A Phage Protein Surface and the Antibody Fv Modelled Against It

The target is a phage associated protein from Pseudomonadota, and the chain shown may be only one domain of it. The binder is an antibody Fv, made of a heavy chain (HC) and a light chain (LC). Every structure and every outcome described here comes from computer prediction; nothing has been measured at the bench.

Target sequence: MMKPSESLRAAGRPIAYYPKLAKPLGGVNAAILFGHFFYWNDKTQYESGIYRTAEEIEIETGLSVQEQRTARAKLRERGVLIETEKRIEHRIYYKLNLDALMI

Starting binder: VH: QVQLQQSGAEVKKPGESLKISCKGSGYDFSAKFLGWVRQMPGKGLEWMGIIQLFLDNTRYSPSFQGQVTISADKSISTAYMQWSSLKASDTAMYYCARLTPVYNERTPYQLNLVMDIWGQGTMVTVSS VL: DIQMTQSPSTLSASVGDRVTITCRASQSISNALAWYQQKPGKAPKLLIYQASTLQSGVPSRFSGSESGTEFTLTISSLQPDDFATYYCQQYYSYPLTFGQGTKLEIK

In silico complex, binder last:
């Protein structure tokens, strides 16, 4: 029988987010998604920005496709998130505009 | 449906204080930016300042820094401009306007804000 | 500060005319330029942003163009509803600044 701590490790790595950004960004889900993009912001090799599929994001954050869509809208509304859709590639690329947090 | 409703006209004497308001409806007020614009009688438009409502940050035009205070009460979707001591030269129409981010591929990492919705204006008359 | 200079200050024209209003920036602002229309006693209304992008609900007779630091608002066939004062405004850097306005009057 597994110890409780061994069962939790099997659930994958915990993630962190910035709780102080939750209310300003329009909720915990938006703050989690922001933190995810903030982590990748300086690691992307793509000219158009961060490429992460909805499935990859769900695996790492637990946010469903619908929860991601809602959180993305809140971040775009605030000027914090820029999306570039490449329809030929069937991809969405993401950029953070951190200046929207520091006017 | 998206509206900015400003408080009514004011007639004041020099030295009096004043607080005027701008109430937003039909959209998520706390998620946007709001700016103030002065128009002196028979003159053009002058940007006075901006408030970033979701973080409560403000920036003033240098011409108005220290002369007015921009604030908001997000619980009632209302922004304010206030003077501690009015002057006759403050006689003007004052507009609030919603500022909305737009993507600009030439400046993708710069915040580009356009004034897409305007309030009806508040006329302030300051005379002896 | 970026100064925006409009010309002409006043323009007289007739219904059906093609009219052109010019705005010059004192330095490069990329295409971060908006045009507003203001009728007497009314708030300004956004017509164009990013120099040439028409705001939703604005008639297609309005158009904008740019060449370097010079920006142009064109009304292809003037209508009675178009007699107003027009302002350009840069949003490239703080402080945000407007041109002094162009009053379009009926001839």
């Amino acid at each position: 029988m597994m110890k409780p701590s061994e069962s939790l490790r099997a659930a994958g790595r915990p993630i962190a987010y910035y709780p102080k950004l939750a209310k300003p960004l329009g909720g915990v889900n938006a703050a989690i998604l922001f933190g995810h993009f903030f982590y990748w912001n300086d690691k992307t090799q793509y000219e158009s920005g961060i490429y992460r599929t909805a499935e990859e994001i769900e695996i790492e954050t637990g946010l469903s496709v619908q929860e991601q869509r809602t959180a993305r809208a809140k971040l775009r509304e605030r000027g914090v998130l820029i999306e570039t859709e490449k329809r030929i590639e069937h991809r969405i690329y993401y950029k953070l505009n951190l200046d929207a947090l520091m006017i | 449906q998206v509206q900015l409703q400003q408080s009514g006209a004011e007639v004041k004497k020099p030295g009096e204080s004043l607080k005027i308001s701008c109430k937003g409806s039909g959209y998520d007020f706390s998620a946007k930016f709001l700016g103030w614009v002065r128009q002196m009688p028979g003159k053009g438009l002058e940007w006075m300042g901006i408030i970033q409502l979701f973080l409560d940050n403000t920036r003033y035009s240098p011409s108005f820094q220290g002369q007015v205070t921009i604030s908001a009460d997000k619980s009632i979707s209302t922004a304010y401009m206030q003077w501690s001591s009015l002057k006759a030269s403050d006689t003007a129409m004052y507009y609030c306007a919603r500022l909305t981010p737009v993507y600009n591929e030439r400046t993708p990492y710069q915040l580009n804000l356009v004034m897409d919705i305007w309030g009806q204006g508040t006329m302030v008359t300051v005379s002896s | 500060d970026i100064q925006m200079t409009q010309s002409p200050s006043t323009l007289s024209a007739s219904v059906g005319d093609r009219v052109t209003i010019t705005c010059r920036a004192s330095q490069s602002i990329s295409n971060a330029l908006a045009w507003y229309q203001q009728k007497p006693g009314k708030a300004p209304k956004l017509l164009i942003y990013q120099a040439s992008t028409l705001q939703s609900g604005v008639p297609s007779r309005f158009s904008g163009s740019e060449s370097g630091t010079e920006f142009t608002l064109t009304i292809s066939s003037l209508q009675p509803d178009d007699f107003a004062t027009y302002y350009c405004q840069q949003y490239y850097s703080y402080p945000l600044t407007f041109g002094q306005g162009t009053k379009l009057e009926i001839k």

Residues are counted sequentially along each chain, not by an antibody numbering scheme. The site on the target combines several surfaces. Helical residues supply Pro24, the charged run Arg76, Glu77 and Arg78, and the stretch Asp99, Ala100 and Leu101. Strands add Ile82, Thr84, Lys95 and Leu96, while loops contribute Gly79, Asn97 and Ile103. The surface is thus partly greasy and partly charged, with exposed backbone. In the starting model the heavy chain makes all the contacts: its first loop (CDR-H1) lies by Glu77 and Arg78, its second (CDR-H2) by Pro24, Leu101 and Ile103, and its third (CDR-H3) along Gly79, Ile82, Lys95 and Ala100.

1. The first variant carries two substitutions, HC Phe54Tyr in CDR-H2 and HC Tyr109Asn in CDR-H3. Phe54 rests against target Pro24 and Arg78, and Tyr109 lies against target Lys95. The modelled interface deteriorates sharply, and neither new residue has a placement that can be trusted. Both substitutions add polarity where an aromatic ring was packed, which may weaken the fit, but the pair cannot be separated.

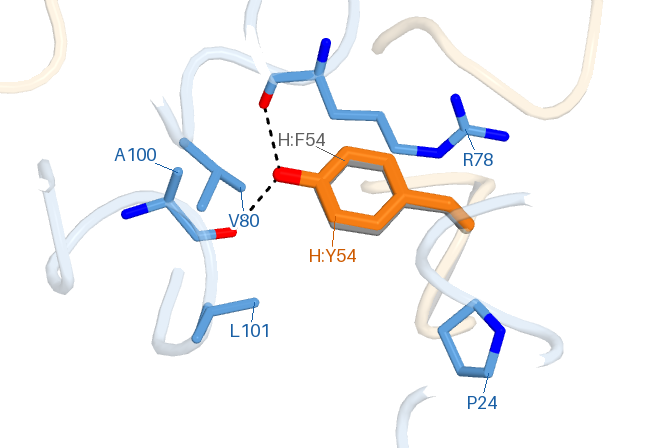
HC Phe54Tyr, with the old side chain in gray, the new one in orange, and target residues Pro24, Arg78, Val80, Ala100 and Leu101 in blue. Only one of the repeated predictions is pictured each time, with dashes for its possible hydrogen bonds; the text goes by what most predictions agree on, which may be fewer bonds.

2. Three substitutions come together here: HC Phe54Tyr, HC Arg59His and HC Tyr109Phe. Arg59, in CDR-H2, uses its side chain to hydrogen-bond the backbone of target Ile103; the other two positions have the contacts already described. Again the modelled interface deteriorates sharply, with no dependable pose to read. Losing arginine's long, charged side chain could contribute, though the model does not show which substitution matters.

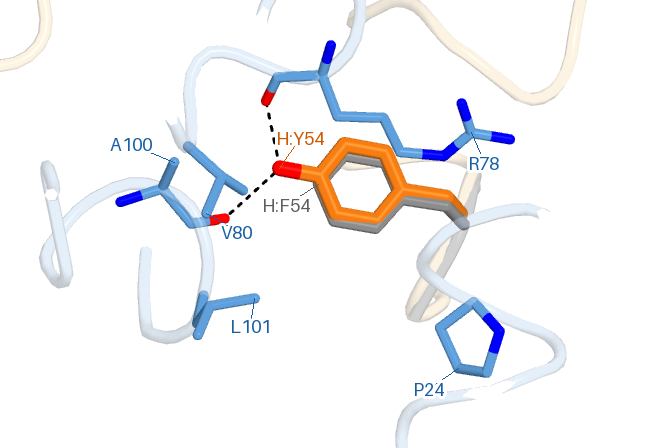
HC Phe54Tyr beside target residues Pro24, Arg78, Val80, Ala100 and Leu101.

3. This variant combines HC Ile50Leu, HC Phe54Tyr and HC Gln110Arg. Ile50 in CDR-H2 only grazes target Ile103, and Gln110 in CDR-H3 only grazes target Asn97, so Phe54 is the one firmly packed residue being replaced. The outcome is a large deterioration of the modelled interface, and the new side chains cannot be placed reliably. Tyrosine's added hydroxyl may suit the greasy patch near Pro24 poorly, but that remains an inference from a mixed variant.

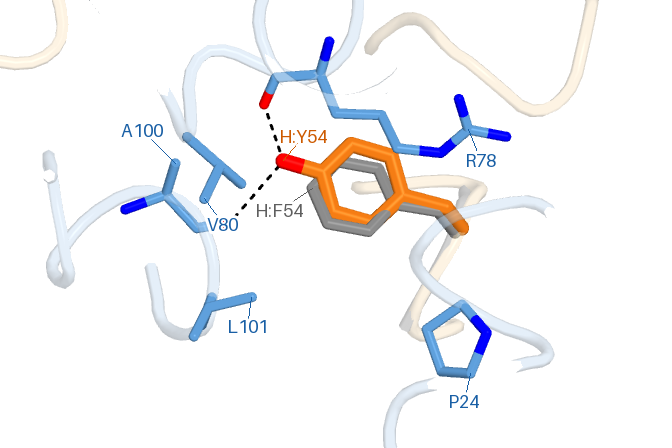
HC Phe54Tyr in the setting of target residues Pro24, Arg78, Val80, Ala100 and Leu101.

4. HC Asp28Thr joins HC Phe54Tyr. Asp28, in CDR-H1, sits near target Glu77, a residue of the same negative charge, so threonine removes a likely repulsion. Even so, the modelled interface becomes far worse, and the model gives no reliable contacts for either new residue. Any relief from repulsion is evidently not enough to rescue the pair.

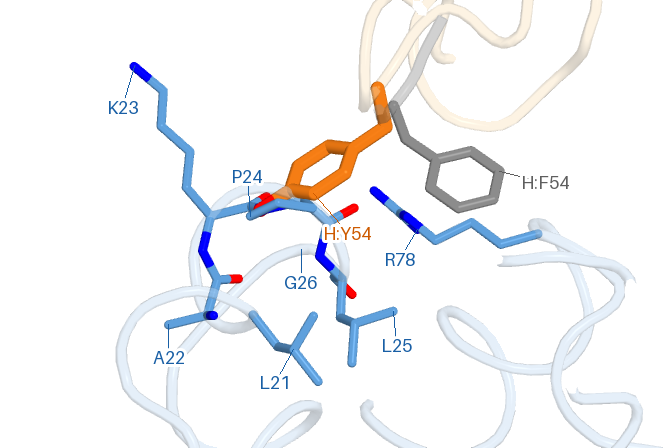
HC Phe54Tyr laid onto the earlier design's pose, near target residues Leu21, Ala22, Lys23, Pro24, Leu25, Gly26 and Arg78.

5. The substitutions are HC Ala31Gly in CDR-H1 and HC Gln110Arg in CDR-H3. Ala31 packs against target Glu77 and Arg78, while Gln110 has only a marginal touch on Asn97. The modelled interface is essentially unchanged, so the starting design remains the best design so far. Gly31 keeps only a faint contact with Glu77 and Arg78, and Arg110 still merely grazes Asn97. Elsewhere HC Pro101 gains packing on Glu77 while HC Phe33 loses Ile103, changes that may offset one another.

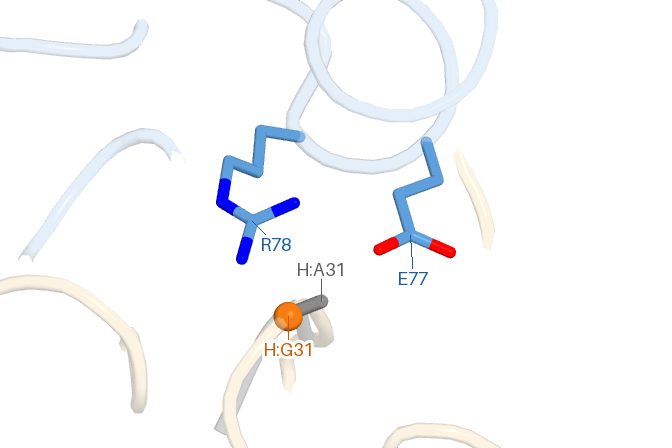
HC Ala31Gly facing target residues Glu77 and Arg78.

6. HC Arg59Leu and HC Leu111Trp are made together. Arg59 holds the backbone of target Ile103 through its side chain, and Leu111, in CDR-H3, packs on target Ala100. The modelled interface deteriorates sharply, leaving no credible pose. Leucine cannot replace arginine's hydrogen bond, and tryptophan is much larger than leucine; either change, or both, could be responsible.

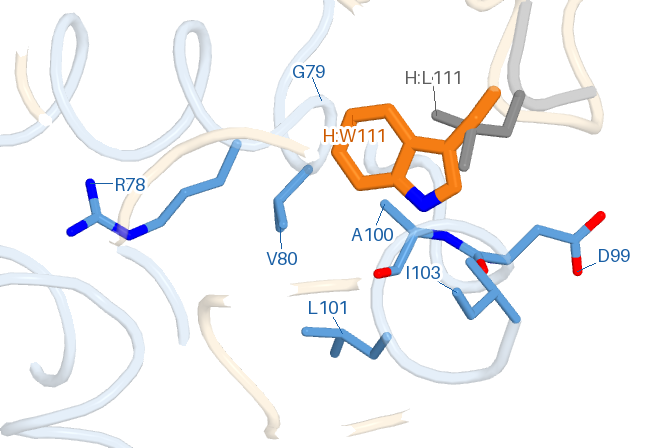
HC Leu111Trp laid onto the earlier design's pose, near target residues Arg78, Gly79, Val80, Asp99, Ala100, Leu101 and Ile103.

7. Two CDR-H3 substitutions, HC Tyr109Phe and HC Leu111Asp, alter the contacts with target Lys95 and Ala100 respectively. The result is again a much poorer modelled interface, without a trustworthy arrangement of the new side chains. A negative charge at 111 probably fits badly where a greasy leucine had packed on alanine, although Tyr109Phe may share the blame.

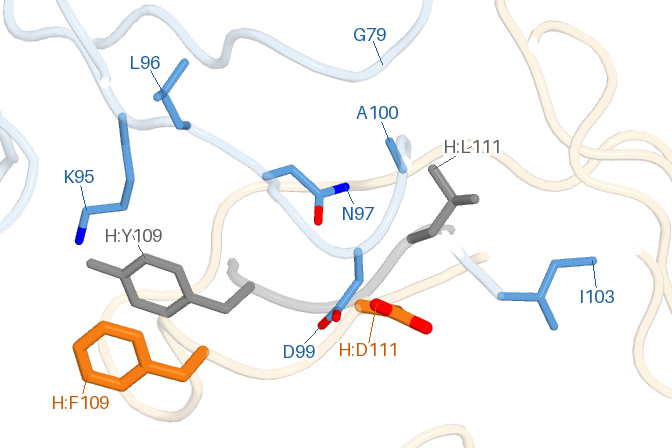
HC Tyr109Phe and HC Leu111Asp near target residues Gly79, Lys95, Leu96, Asn97, Asp99, Ala100 and Ile103.

8. HC Ala31Gly returns, now with HC Tyr109Val. The old residues pack on target Glu77 and Arg78 and on target Lys95. The modelled interface holds about level, and the best design so far stays in place. Gly31 makes only light contact with its former neighbors, and Val109 gives up Lys95 for a slight touch on Asn97 and Asp99. The pair is tolerated even though visible packing is lost, which the contacts alone do not explain.

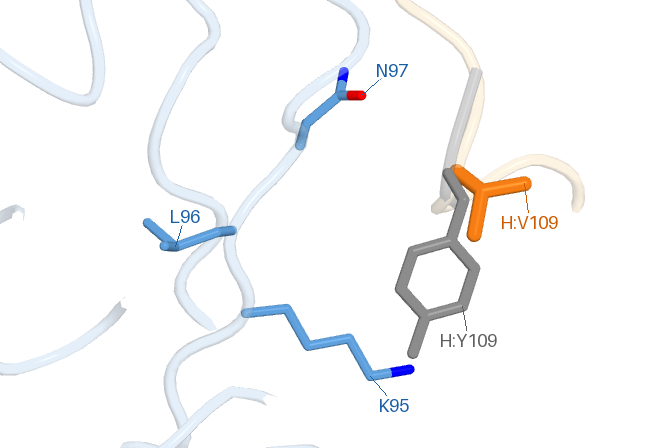
HC Tyr109Val close to target residues Lys95, Leu96 and Asn97.

9. Here position 31 grows instead of shrinking: HC Ala31Leu is paired with HC Gln110Val. Ala31 lies against target Glu77 and Arg78, and Gln110 grazes target Asn97. The modelled interface deteriorates markedly, and no reliable pose emerges. Leucine's extra bulk may crowd this spot, where glycine is accommodated, but Gln110Val has not been tested separately.

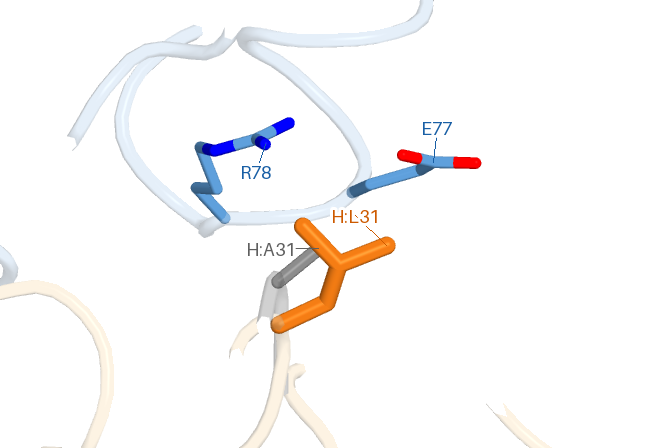
HC Ala31Leu against target residues Glu77 and Arg78.

10. HC Ala31Gly and HC Gln110Arg are combined once more, with HC Lys32Arg added. Lys32, in CDR-H1, packs on target Glu77. This time the modelled interface improves plainly, and all three substitutions are carried forward. Arg32 still packs on Glu77 and now forms a salt bridge with it. The backbone of Arg110 hydrogen-bonds to Asn97, HC Phe33 packs on Arg78, and HC Pro101 reaches Glu77. Because the same pair without Lys32Arg changes little, the gain points to arginine at 32, probably through its pairing with the opposite charge.

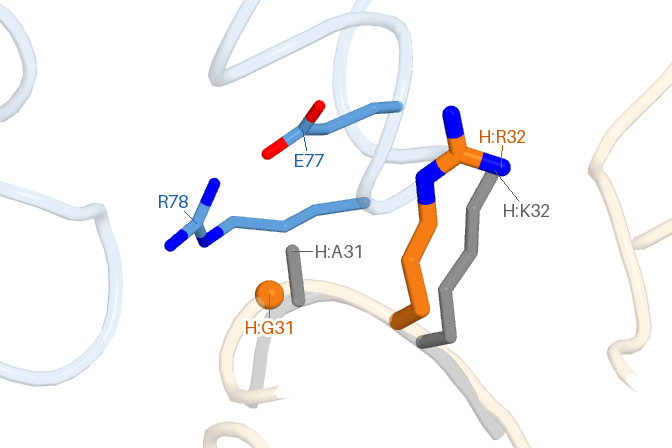
HC Ala31Gly and HC Lys32Arg around target residues Glu77 and Arg78.

11. Built on that new best, this variant has HC Thr100Glu and HC Asn112Leu, both in CDR-H3. Neither original residue has a steady contact with the target. The modelled interface stays much as it was, and the substitutions are not kept. Glu100 and Leu112 also make no steady contact, consistent with positions that matter little to the target directly.

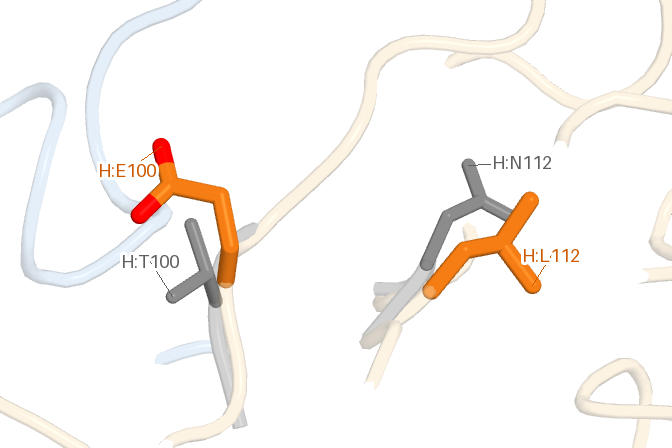
HC Thr100Glu and HC Asn112Leu, with no target residue close enough to be drawn.

12. HC Phe54Trp, HC Leu55Ile and HC Tyr109Thr change three packed positions. Phe54 covers target Pro24 and Arg78, Leu55 covers Pro24 and Leu101, and Tyr109 covers Lys95. The modelled interface becomes far worse, with no firm contacts to interpret. Tryptophan's greater size may disturb the surface around Pro24, but three simultaneous changes prevent a clear assignment.

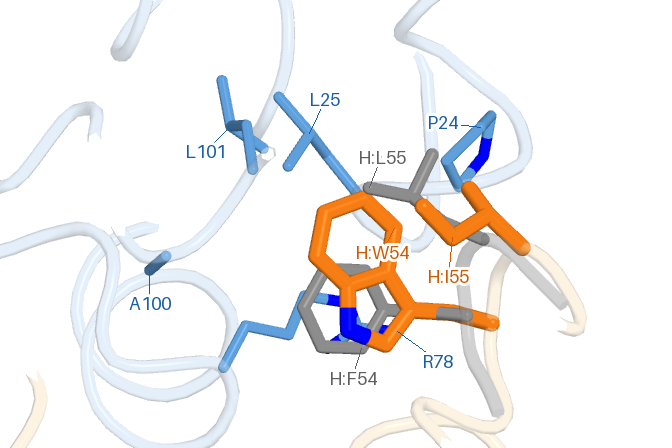
HC Phe54Trp and HC Leu55Ile laid onto the earlier design's pose, near target residues Pro24, Leu25, Arg78, Ala100 and Leu101.

13. HC Asp28Glu and HC Arg32Tyr both fall in CDR-H1. In the best design so far, Asp28 is close to like-charged Glu77 but also forms a salt bridge with target Arg78, while Arg32 packs on and pairs with Glu77. The modelled interface deteriorates sharply, and its new pose is not reliable. Tyrosine lacks the positive charge that Arg32 offers Glu77, a likely cost, though Asp28Glu cannot be cleared.

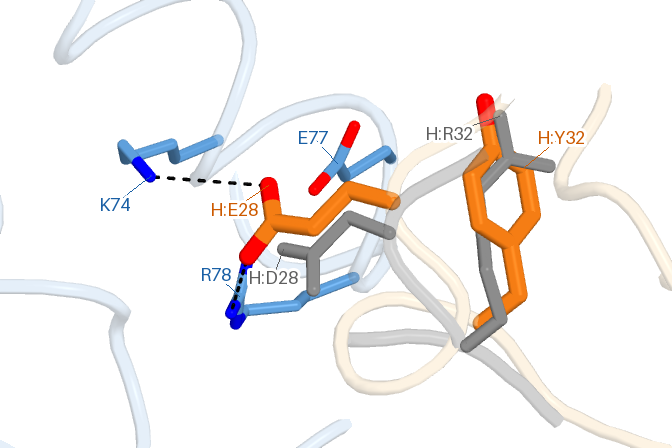
HC Asp28Glu and HC Arg32Tyr near target residues Lys74, Glu77 and Arg78.

14. HC Ile50Leu is joined by HC Tyr109Pro. Ile50 just touches target Ile103, and Tyr109 packs on target Lys95. The modelled interface improves greatly, and both substitutions are carried forward. Pro109 packs on Ile82, Lys95 and Asn97, whereas Leu50 has no steady contact and HC Phe54 loses its packing on Pro24. Proline's rigid ring may help hold CDR-H3 against the target, although a contribution from Leu50 remains possible.

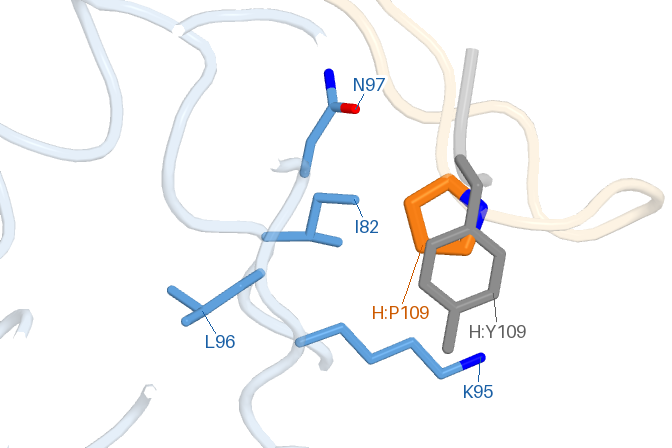
HC Tyr109Pro among target residues Ile82, Lys95, Leu96 and Asn97.

15. The next variant has HC Phe54Trp and HC Pro109Leu. Phe54 now packs on target Arg78 alone, and Pro109 covers Ile82, Lys95 and Asn97. The modelled interface deteriorates sharply. Trp54 nevertheless spreads over Pro24, Leu25, Arg78, Val80, Ala100 and Leu101, and HC Phe33 regains Ile103. Leu109 only brushes Asn97 and Asp99. Losing proline's packing may outweigh the broader contact at 54, but the pair leaves this unsettled.

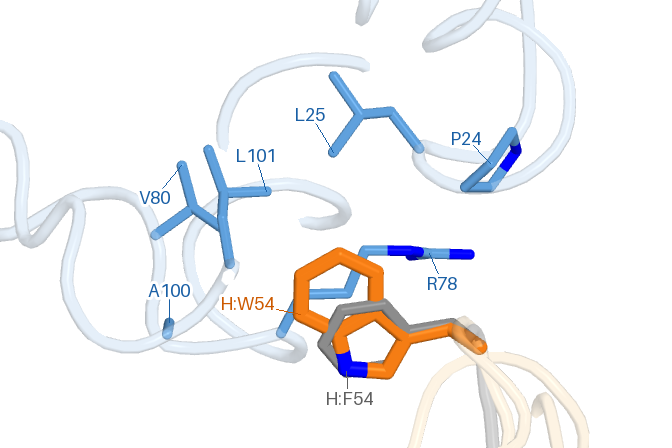
HC Phe54Trp among target residues Pro24, Leu25, Arg78, Val80, Ala100 and Leu101.

16. HC Phe33Tyr in CDR-H1 is paired with LC Leu96Trp in CDR-L3. Phe33 packs on target Arg78, while LC Leu96 has no steady contact with the target. The modelled interface improves plainly, and both substitutions are carried forward. Tyr33 keeps its packing on Arg78 and adds a side-chain hydrogen bond to that residue's backbone; HC Phe54 packs on Pro24 again. LC Trp96 still makes no steady contact. Tyrosine's polar hydroxyl offers a plausible reason, but an indirect effect of the light-chain change is not excluded.

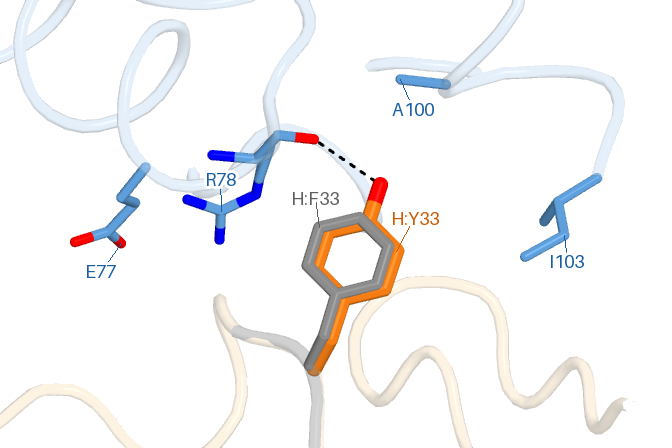
HC Phe33Tyr near target residues Glu77, Arg78, Ala100 and Ile103.

This last variant is the best overall, with a modelled interface far better than that of the starting design. Relative to the start it carries HC Ala31Gly, Lys32Arg, Phe33Tyr, Ile50Leu, Tyr109Pro and Gln110Arg, together with LC Leu96Trp.

Final binder: VH: QVQLQQSGAEVKKPGESLKISCKGSGYDFSGRYLGWVRQMPGKGLEWMGLIQLFLDNTRYSPSFQGQVTISADKSISTAYMQWSSLKASDTAMYYCARLTPVYNERTPPRLNLVMDIWGQGTMVTVSS VL: DIQMTQSPSTLSASVGDRVTITCRASQSISNALAWYQQKPGKAPKLLIYQASTLQSGVPSRFSGSESGTEFTLTISSLQPDDFATYYCQQYYSYPWTFGQGTKLEIK

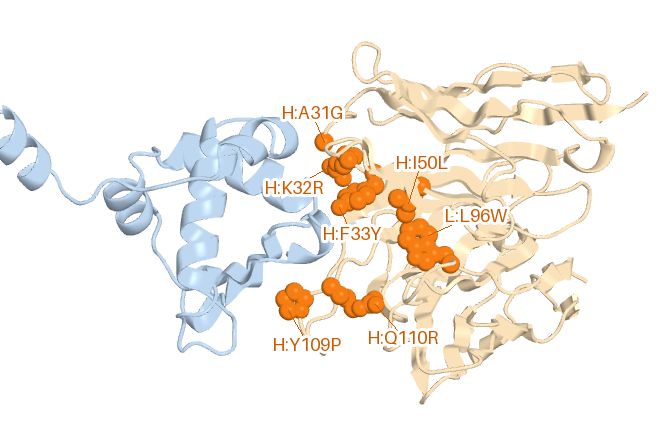
The whole final complex, with the target in pale blue, the binder in pale orange, and the side chains that differ from the start as orange spheres.

What this target wants, as far as the predictions show, is a heavy chain that matches charge at one edge and packs closely elsewhere. They favor arginine at HC 32, opposite Glu77, and this is the best-isolated lesson. Beside it, a small residue at 31 is tolerated, while leucine appears only in a failing pair. Tyrosine at 33 is favored for combining packing with a hydrogen bond, subject to the doubt left by its light-chain partner. Asp28 is best left alone for now, since both replacements occur in poor combinations.

In CDR-H2, the predictions favor keeping phenylalanine at 54: tyrosine and tryptophan fail there in every combination tried, though never alone. Leu55 packs on Pro24 and Leu101, and Gln52 hydrogen-bonds the backbone of Ala100 through its side chain; both are sensible to retain. Arg59 deserves caution, because its replacements appear only in failing combinations, yet its original hydrogen bond is not among the final contacts.

In CDR-H3, proline at 109 is favored for its packing on Ile82, Lys95 and Asn97, with some credit possibly due to Leu50. A greasy, medium-sized leucine at 111 suits Ala100; a charged or much bulkier side chain there is best avoided, although neither was tried alone. Arginine at 110 is compatible with a good interface, but its useful hydrogen bond comes from the backbone, so the side chain itself may matter less.